A greasy patch ringed by negative charge asks two things of a binder: it must cover exposed hydrocarbon while leaving the nearby carboxylates either paired or in water. That is the problem posed by this site on a phosphopantetheine-binding protein from Paenibacillus, and the binder here is a nanobody. Every structure and every effect on binding described below is predicted by computation, not measured.

The target sequence: MSYYEVVCRLVKEELEDRIEKDYIFSGEENLVDDLQFDSIMILQLIIKLEDEFQITIEDDELEPKLFENVKILTDFVNLKKA

The starting nanobody: EVQLLESGGGEVQPGGSLRLSCAASGFDMEKLFHSWYRQAPGKQREWVSVIISGGLELYAESVKGRFTISRDNAKNTLYLQMSSLRAEDTAVYYCTSFSRKRYTTSRFYLYWGQGTLVTVKP

Backbone model:
């Protein structure tokens, strides 16, 4: 499974029954504005990303841009794995 | 023991301003995620804003441009500056703090205050 596919799965997990299981992200959905992520969901997603990819995400690396869409979030994960 | 105590609520006219405070004890506010939630009578609790130790601030769409979250680490206090208040902002406002454990497990603890009532008069 590609990093993008894994990130999308983790995002869908936070949305639970608010999204159809077979929904395919356009890749432009803003996590806060479009998907209605709150602070608990953001924290849980960060923890899931750290666990899934075995990376450490420092609080000062968290910029608003990261939550603009899953493509940007995936790019961040790729950079952390490099 | 962790405690969060909200204050600053009250009655205000539409278009008015209030500043809410959340005094924290039992932990260092600098290292955590801190947020405000609110609950209007008969409605589900909804998120308002978060501030992260790195300086990131995020807001719910309904309050963007009207509310500002901030913190004072020396006073161990979280703030919510509210302006251009509307009737739909009437709610009990709760502060929360999230303790992330980096070194043991991928878990966190969520702490809640008791709430402070904001009433925007019709």
């Amino acid at each position: 499974m590609s990093y993008y596919e894994v990130v999308c799965r983790l995002v869908k997990e936070e949305l639970e029954d608010r999204i159809e299981k077979d929904y395919i992200f356009s890749g432009e959905e803003n996590l806060v504005d479009d998907l209605q992520f709150d602070s608990i969901m953001i924290l849980q997603l960060i923890i899931k990303l750290e666990d899934e990819f075995q990376i450490t995400i420092e609080d000062d690396e968290l910029e608003p841009k990261l939550f603009e869409n899953v493509k940007i979030l995936t790019d961040f994960v790729n950079l952390k794995k490099a | 023991e962790v405690q969060l105590l909200e204050s600053g609520g009250g009655e205000v006219q539409p278009g008015g301003s209030l500043r809410l405070s959340c005094a924290a004890s039992g932990f260092d506010m600098e290292k955590l995620f801190h947020s405000w939630y609110r609950q209007a009578p008969g409605k589900q609790r909804e998120w308002v804003s978060v501030i992260i130790s790195g300086g990131l601030e995020l807001y719910a769409e309904s309050v963007k441009g009207r509310f500002t979250i901030s913190r004072d680490n020396a006073k161990n206090t979280l703030y919510l500056q509210m302006s251009s208040l509307r009737a739909e902002d009437t709610a009990v406002y709760y502060c929360t703090s999230f303790s992330r454990k980096r070194y043991t497990t991928s878990r966190f603890y969520l702490y809640w205050g008791q709430g402070t009532l904001v009433t925007v008069k019709p």

Residues are numbered sequentially along each chain, not by an antibody scheme. At the start, the binder's Phe33 (CDR1), Ile52 and Leu56 (CDR2), and Phe98 and Phe108 (CDR3) meet hydrophobic target residues such as Leu43 and Leu62. Its Ser35, Tyr37, Trp47 and Val50 surround target Ser39, while Arg100 and Arg102 reach the acidic rim. Each round alters the parent sequence, meaning the best design so far.

Round 1 tries R100Y in CDR3, where the arginine forms salt bridges with target Glu50 and Asp59 and a hydrogen bond to the Ile57 backbone. Computed binding holds level, and the parent sequence stays. The tyrosine lies against target Leu43 and Ile47 and hydrogen-bonds to Glu50, which may offset the lost charge pairs.

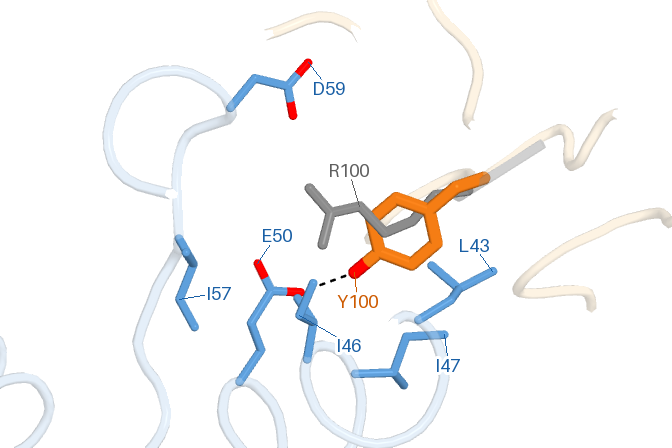
R100Y, with the old side chain gray, the new one orange and target residues, including Leu43, Glu50 and Asp59, blue. In every panel, a dashed line is a polar contact in that particular model; the discussion ignores those that don't recur across predictions.

Round 2 makes I52W, enlarging a CDR2 residue that touches target Asp59 and Leu62. Predicted binding is about the same, so the change is not kept. Tryptophan reaches target Ile42 and Leu62, but losses elsewhere, including binder Arg102's salt bridge to target Glu58, may cancel any benefit.

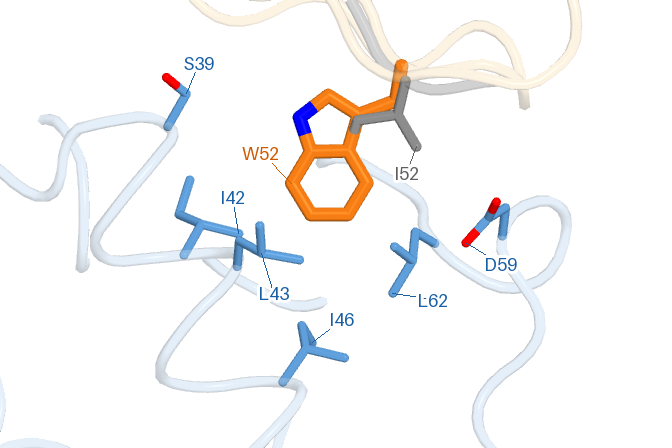
I52W beside target Ile42, Asp59 and Leu62.

In round 3, F98T replaces a CDR3 ring that rests on target Ser39, Ile40 and Leu43. The variant is neither a better nor a poorer predicted binder and is set aside. Threonine retains only the Leu43 contact, suggesting that the ring contributes less than its footprint implies.

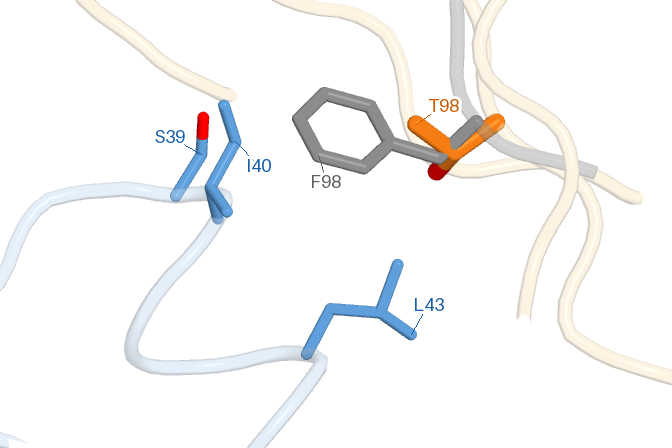
F98T with target Ser39, Ile40 and Leu43.

Round 4 tests L58F in CDR2, where leucine just grazes target Val32, Ile42 and Phe67. Computed binding goes down, and leucine stays. The variant cannot be placed reliably on the target, so crowding by the larger ring is only a guess.

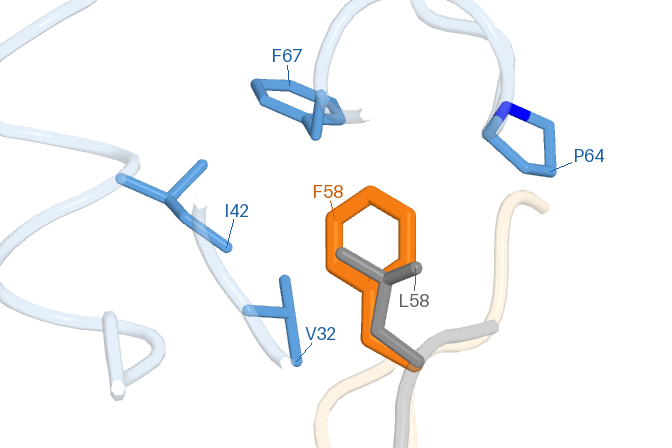
L58F laid onto the earlier design's pose, near target Val32, Ile42, Pro64 and Phe67.

Round 5 brings L56M to a CDR2 position touching target Leu62 and Pro64. This is a better predicted binder and becomes the parent sequence. Methionine keeps both contacts and adds target Glu63 and Phe67, while binder Leu58 settles against target Pro64. The longer, unbranched chain probably follows this surface more closely.

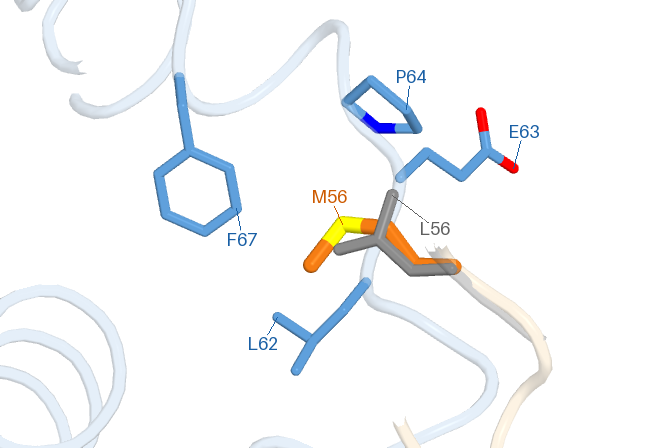
L56M among target Leu62, Glu63, Pro64 and Phe67.

Round 6 repeats F98T on the new parent sequence, in which the ring touches target Ser39 and Leu43. Computed binding hardly moves, and the change is not adopted. Threonine only brushes Leu43, again suggesting that the ring is dispensable.

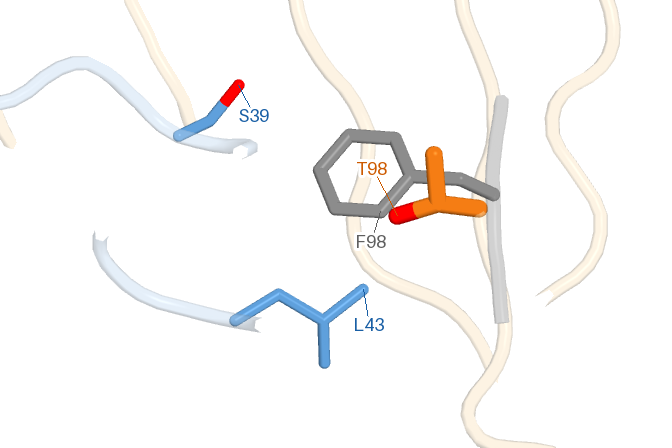
F98T next to target Ser39 and Leu43.

Round 7 combines F33Y+V50Y+R100Y. Binder Phe33 touches target Leu43, Val50 in CDR2 touches target Ser39, and Arg100 engages target Leu43, Glu50, Ile57 and Asp59. Computed binding goes down sharply, and the set is dropped. Tyr33 adds a hydrogen bond to target Asp59 and Tyr50 reaches target Ile42, but Tyr100 meets only target Ile47, and framework Trp47 leaves target Ser39. Extra bulk may disturb the fit around that serine, though no single change can be blamed.

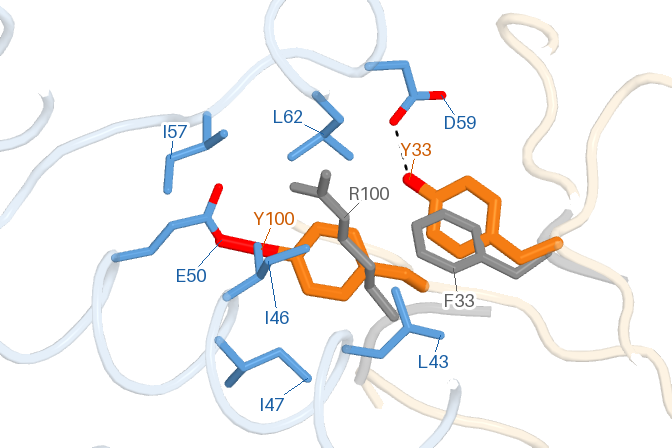
R100Y and F33Y with target Leu43, Ile47, Glu50 and Asp59.

Round 8 applies V50G+F98V+S99P. Binder Val50 and Phe98 both touch target Ser39, the latter also Leu43, while Ser99 in CDR3 has no lasting contact. The result is a much poorer predicted binder and is discarded. Val98 keeps target Leu43, but Gly50 scarcely reaches target Ser39, and framework Tyr37 and Trp47 both lose it. The enclosure around the serine seems to loosen, and glycine or proline may also alter the backbone.

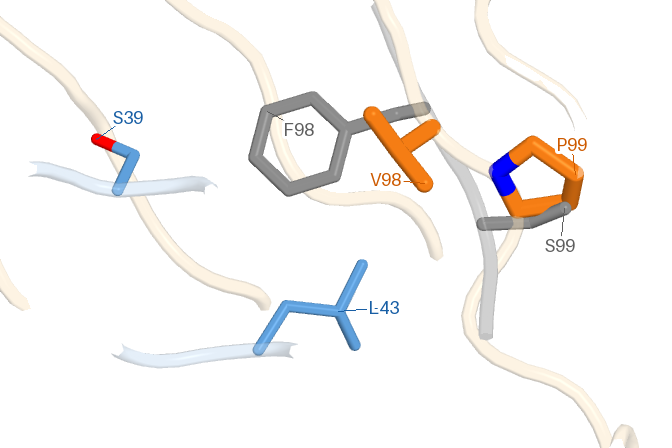
F98V and S99P near target Ser39 and Leu43.

In round 9 the changes are S35N+S53T+F98Y. The serines, in CDR1 and CDR2, hydrogen-bond to target Ser39 and Asp59 respectively, and Phe98 touches target Ser39 and Leu43. Computed binding goes down, leaving the parent sequence in place. Asn35 preserves its bond, Thr53 touches target Asp59 without one, and Tyr98 trades target Leu43 for Ile40. The missing hydrogen bond is one plausible cost.

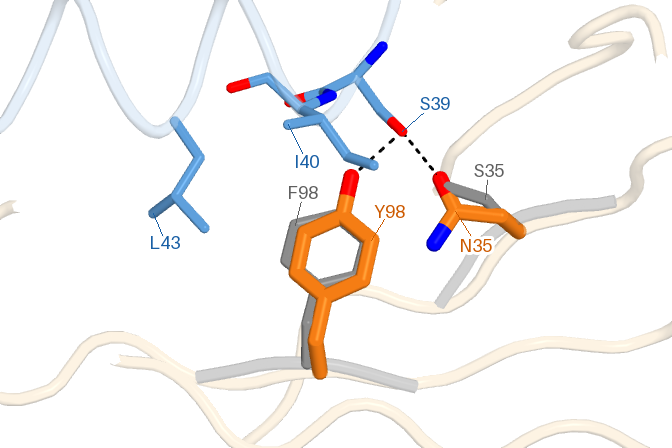
F98Y and S35N beside target Ser39, Ile40 and Leu43.

Round 10 introduces F33L+R100T+F108Y. All three old residues touch target Leu43; the arginine also holds Glu50, Asp59 and the Ile57 backbone, and binder Phe108 meets target Gln44. Computed binding falls steeply, and nothing is kept. Thr100 retains only target Leu43, Leu33 and Tyr108 make glancing contacts, and Trp47 loses target Ser39. Weakening the hydrophobic cover and the charge pairing together may be too much.

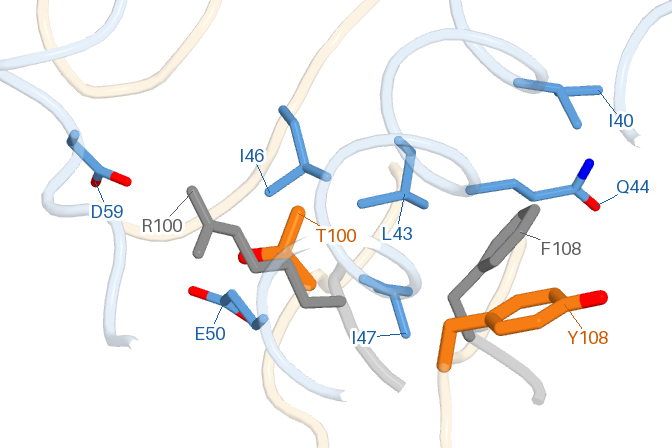
R100T and F108Y with target Leu43, Gln44, Glu50 and Asp59.

Round 11 makes L58N, at a leucine that now rests on target Pro64. The variant is a far poorer predicted binder and is rejected. No trustworthy pose emerges, so its contacts are unknown. Together with L58F, this suggests that the position needs both leucine's shape and its nonpolar character.

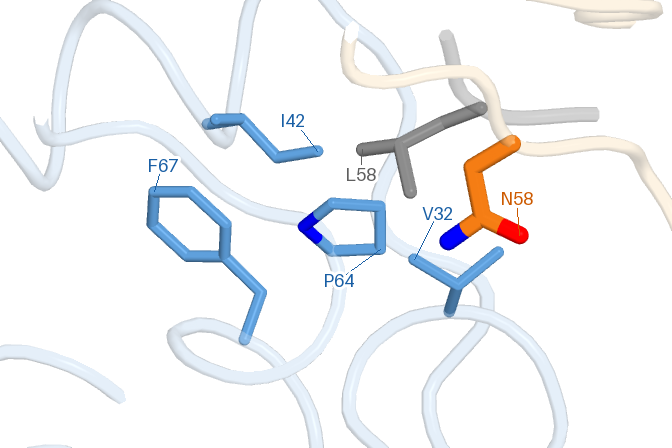
L58N near target Val32, Ile42, Pro64 and Phe67.

Round 12 tries F33I+F98T+R100Y. Each old residue touches target Leu43, with Phe98 also on target Ser39 and Arg100 bonded to the acidic rim. Computed binding goes down, so the parent sequence stands. Ile33 and Tyr100 still meet target Leu43, but Thr98 only skims it and the arginine's salt bridges are gone. Two of these changes are neutral alone, which points to either F33I or the combination.

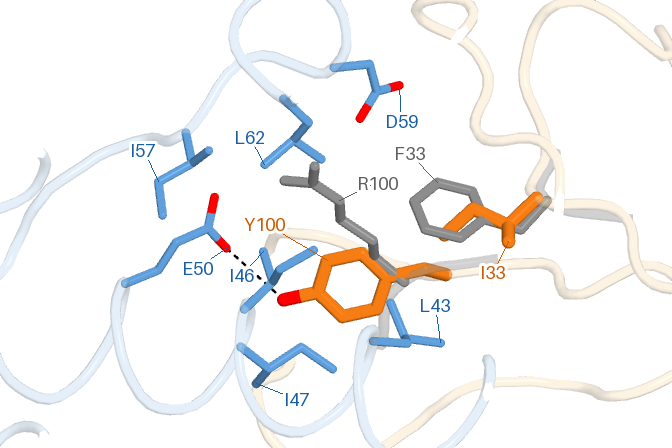
R100Y and F33I among target Leu43, Ile47, Glu50 and Asp59.

Round 13 tests I52W+G54K+R102H. In CDR2, Ile52 touches target Leu62 and Gly54 grazes target Asp59 and Asp60; in CDR3, Arg102 pairs with target Glu50. This gives a poorer predicted binder, which is not kept. Trp52 adds target Ile42 and Phe67, and Lys54 meets target Asp60, but His102 has no stable partner and Met56 loses target Phe67. The lost salt bridge may outweigh the new packing.

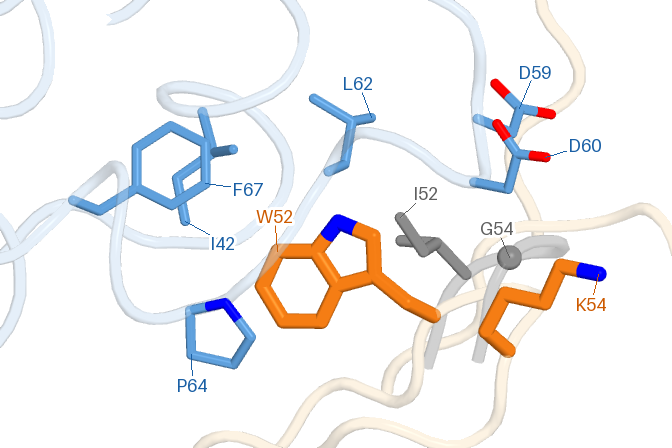
I52W and G54K with target Ile42, Asp60, Leu62 and Phe67.

Round 14 applies I52F+T104P+Y109T. Binder Ile52 touches target Leu62, while the two CDR3 residues have no persistent contact. Computed binding goes up, and all three changes enter the parent sequence. Phe52 spans target Ile42 and Leu62, and binder Leu110 gains target Ile40, though Arg100 leaves target Leu43. The ring is a tempting explanation, but Pro104 and Thr109, still without steady contacts, could help by reshaping their loop.

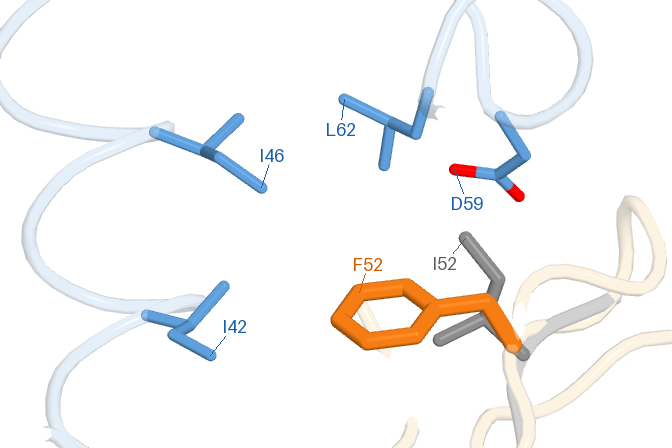
I52F beside target Ile42, Ile46, Asp59 and Leu62.

Round 15 brings E57T+S106A+L110Q. Glu57 in CDR2 brushes target Pro64, while Ser106 and Leu110 in CDR3 lie against target Ile47 and Ile40 respectively. Computed binding goes down, and the set is dropped. Thr57 remains peripheral, Ala106 loses its contact, and Gln110 scarcely reaches target Ile40, which binder Tyr37 also releases. Thinner cover over these isoleucines may contribute.

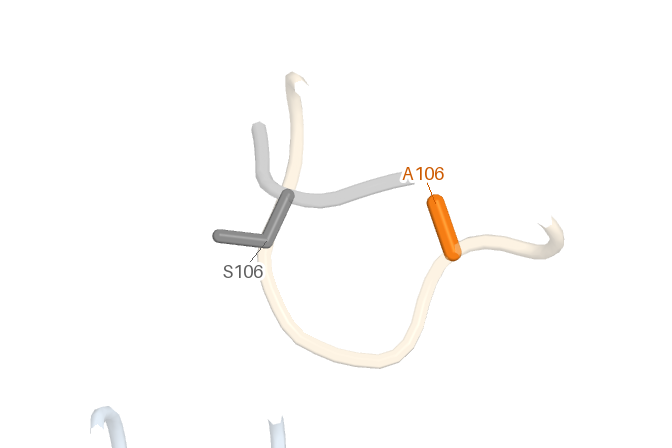
S106A, with the old binder laid onto the new pose and no target residue close enough to draw.

Round 16 makes F98T+R107S+L110Q, all in CDR3. Phe98 touches target Ser39, Ile40 and Leu43, Arg107 grazes target Ile47, and Leu110 rests on target Ile40. The variant is a better predicted binder and becomes the parent sequence. Thr98 makes only light contact and Ser107 none that lasts, while Gln110 and now Phe108 cover target Ile40. Several contacts disappear elsewhere, so the interface does not readily explain the gain. L110Q has now appeared in both a loss and a gain, a reminder not to judge one change by its group.

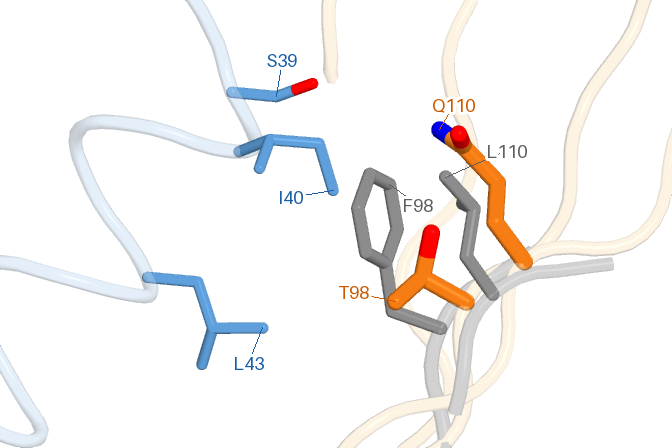
F98T and L110Q with target Ser39, Ile40 and Leu43.

Round 17 combines M56T+E57W+T98H. Binder Met56 covers target Leu62, Glu63, Pro64 and Phe67, whereas Glu57 only skims target Pro64, and Thr98 target Ile40 and Leu43. Computed binding goes down a long way, and the parent sequence is retained. Trp57 stays marginal and His98 meets target Leu43. Thr56 bonds to the backbone of target Leu62 but gives up Glu63 and Phe67, and binder Ser53 loses its bond to target Asp59. Losing methionine's reach is a likely factor, in line with round 5.

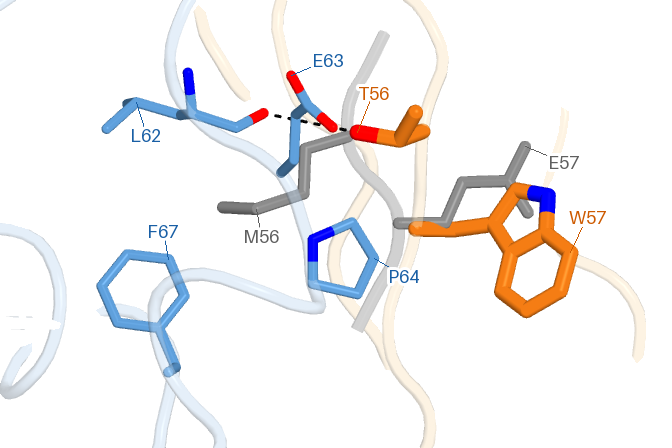
M56T and E57W near target Leu62, Glu63, Pro64 and Phe67.

Round 18 tries S106A alone, at a serine that now only brushes target Ile47. Predicted binding is essentially unchanged, and serine stays. Alanine makes the same faint contact, so the hydroxyl seems to matter little in this setting.

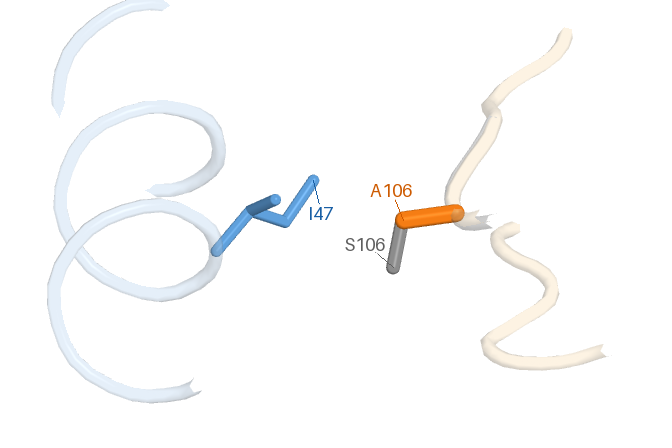
S106A beside target Ile47.

Round 19 tests F33L+R100Y+F108Y. Binder Phe33 touches target Leu43, Arg100 meets target Ile47 and pairs with Glu50, and Phe108 covers target Ile40, Leu43 and Gln44. Computed binding stays about level, so the parent sequence remains. Leu33 loses steady contact and Tyr108 keeps only target Ile40, but Tyr100 covers target Leu43 and Ile47. That ring may compensate where threonine in round 10 does not, although the parent sequences also differ.

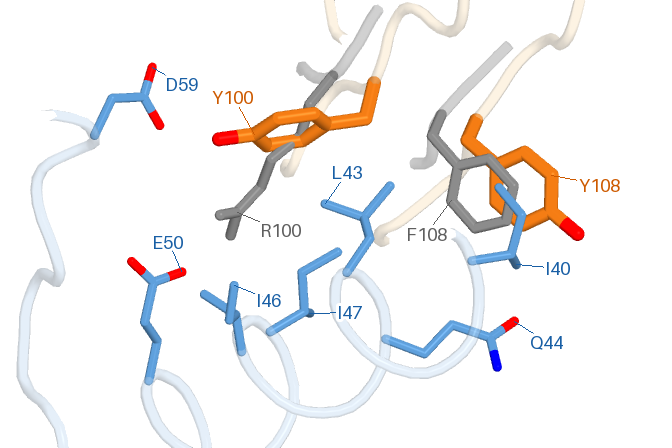
F108Y and R100Y among target Ile40, Leu43, Ile47 and Glu50.

The best design is the one from round 16, carrying I52F+L56M+F98T+T104P+R107S+Y109T+L110Q. It is a far better predicted binder than the start, and its interface is modelled with confidence.

Its sequence: EVQLLESGGGEVQPGGSLRLSCAASGFDMEKLFHSWYRQAPGKQREWVSVIFSGGMELYAESVKGRFTISRDNAKNTLYLQMSSLRAEDTAVYYCTSTSRKRYPTSSFTQYWGQGTLVTVKP

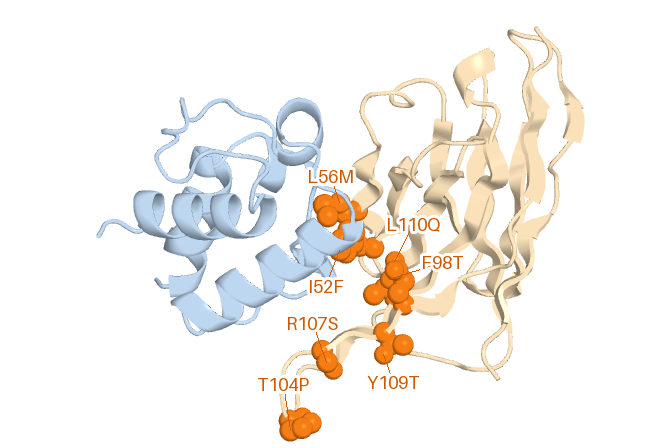
The final complex, with the target pale blue, the binder pale orange and side chains that differ from the start as orange spheres.

Against this target, the predictions favor a well-fitted hydrophobic CDR2. The clearest evidence supports methionine at binder position 56, stretching over target Leu62, Glu63, Pro64 and Phe67, and leucine at 58, against target Val32, Ile42 and Pro64. Phenylalanine at 52 appears to suit target Ile42 and Leu62, though it is never tested alone. The favored design also keeps binder Ser35, Trp47 and Val50 around target Ser39, and binder Phe33 and Phe108 over target Leu43. Position 98 needs no ring.

At the rim, the predictions favor polar partners: binder Ser53 for target Asp59, framework Lys64 for target Asp33, and Arg100 and Arg102 for target Glu50, with tyrosine tolerated at 100. They argue against phenylalanine or asparagine at binder position 58. Less certainly, because the changes come in groups, they also argue against shortening Met56, putting glycine or tyrosine at 50, or giving up the polar contacts of Ser53 and Arg102.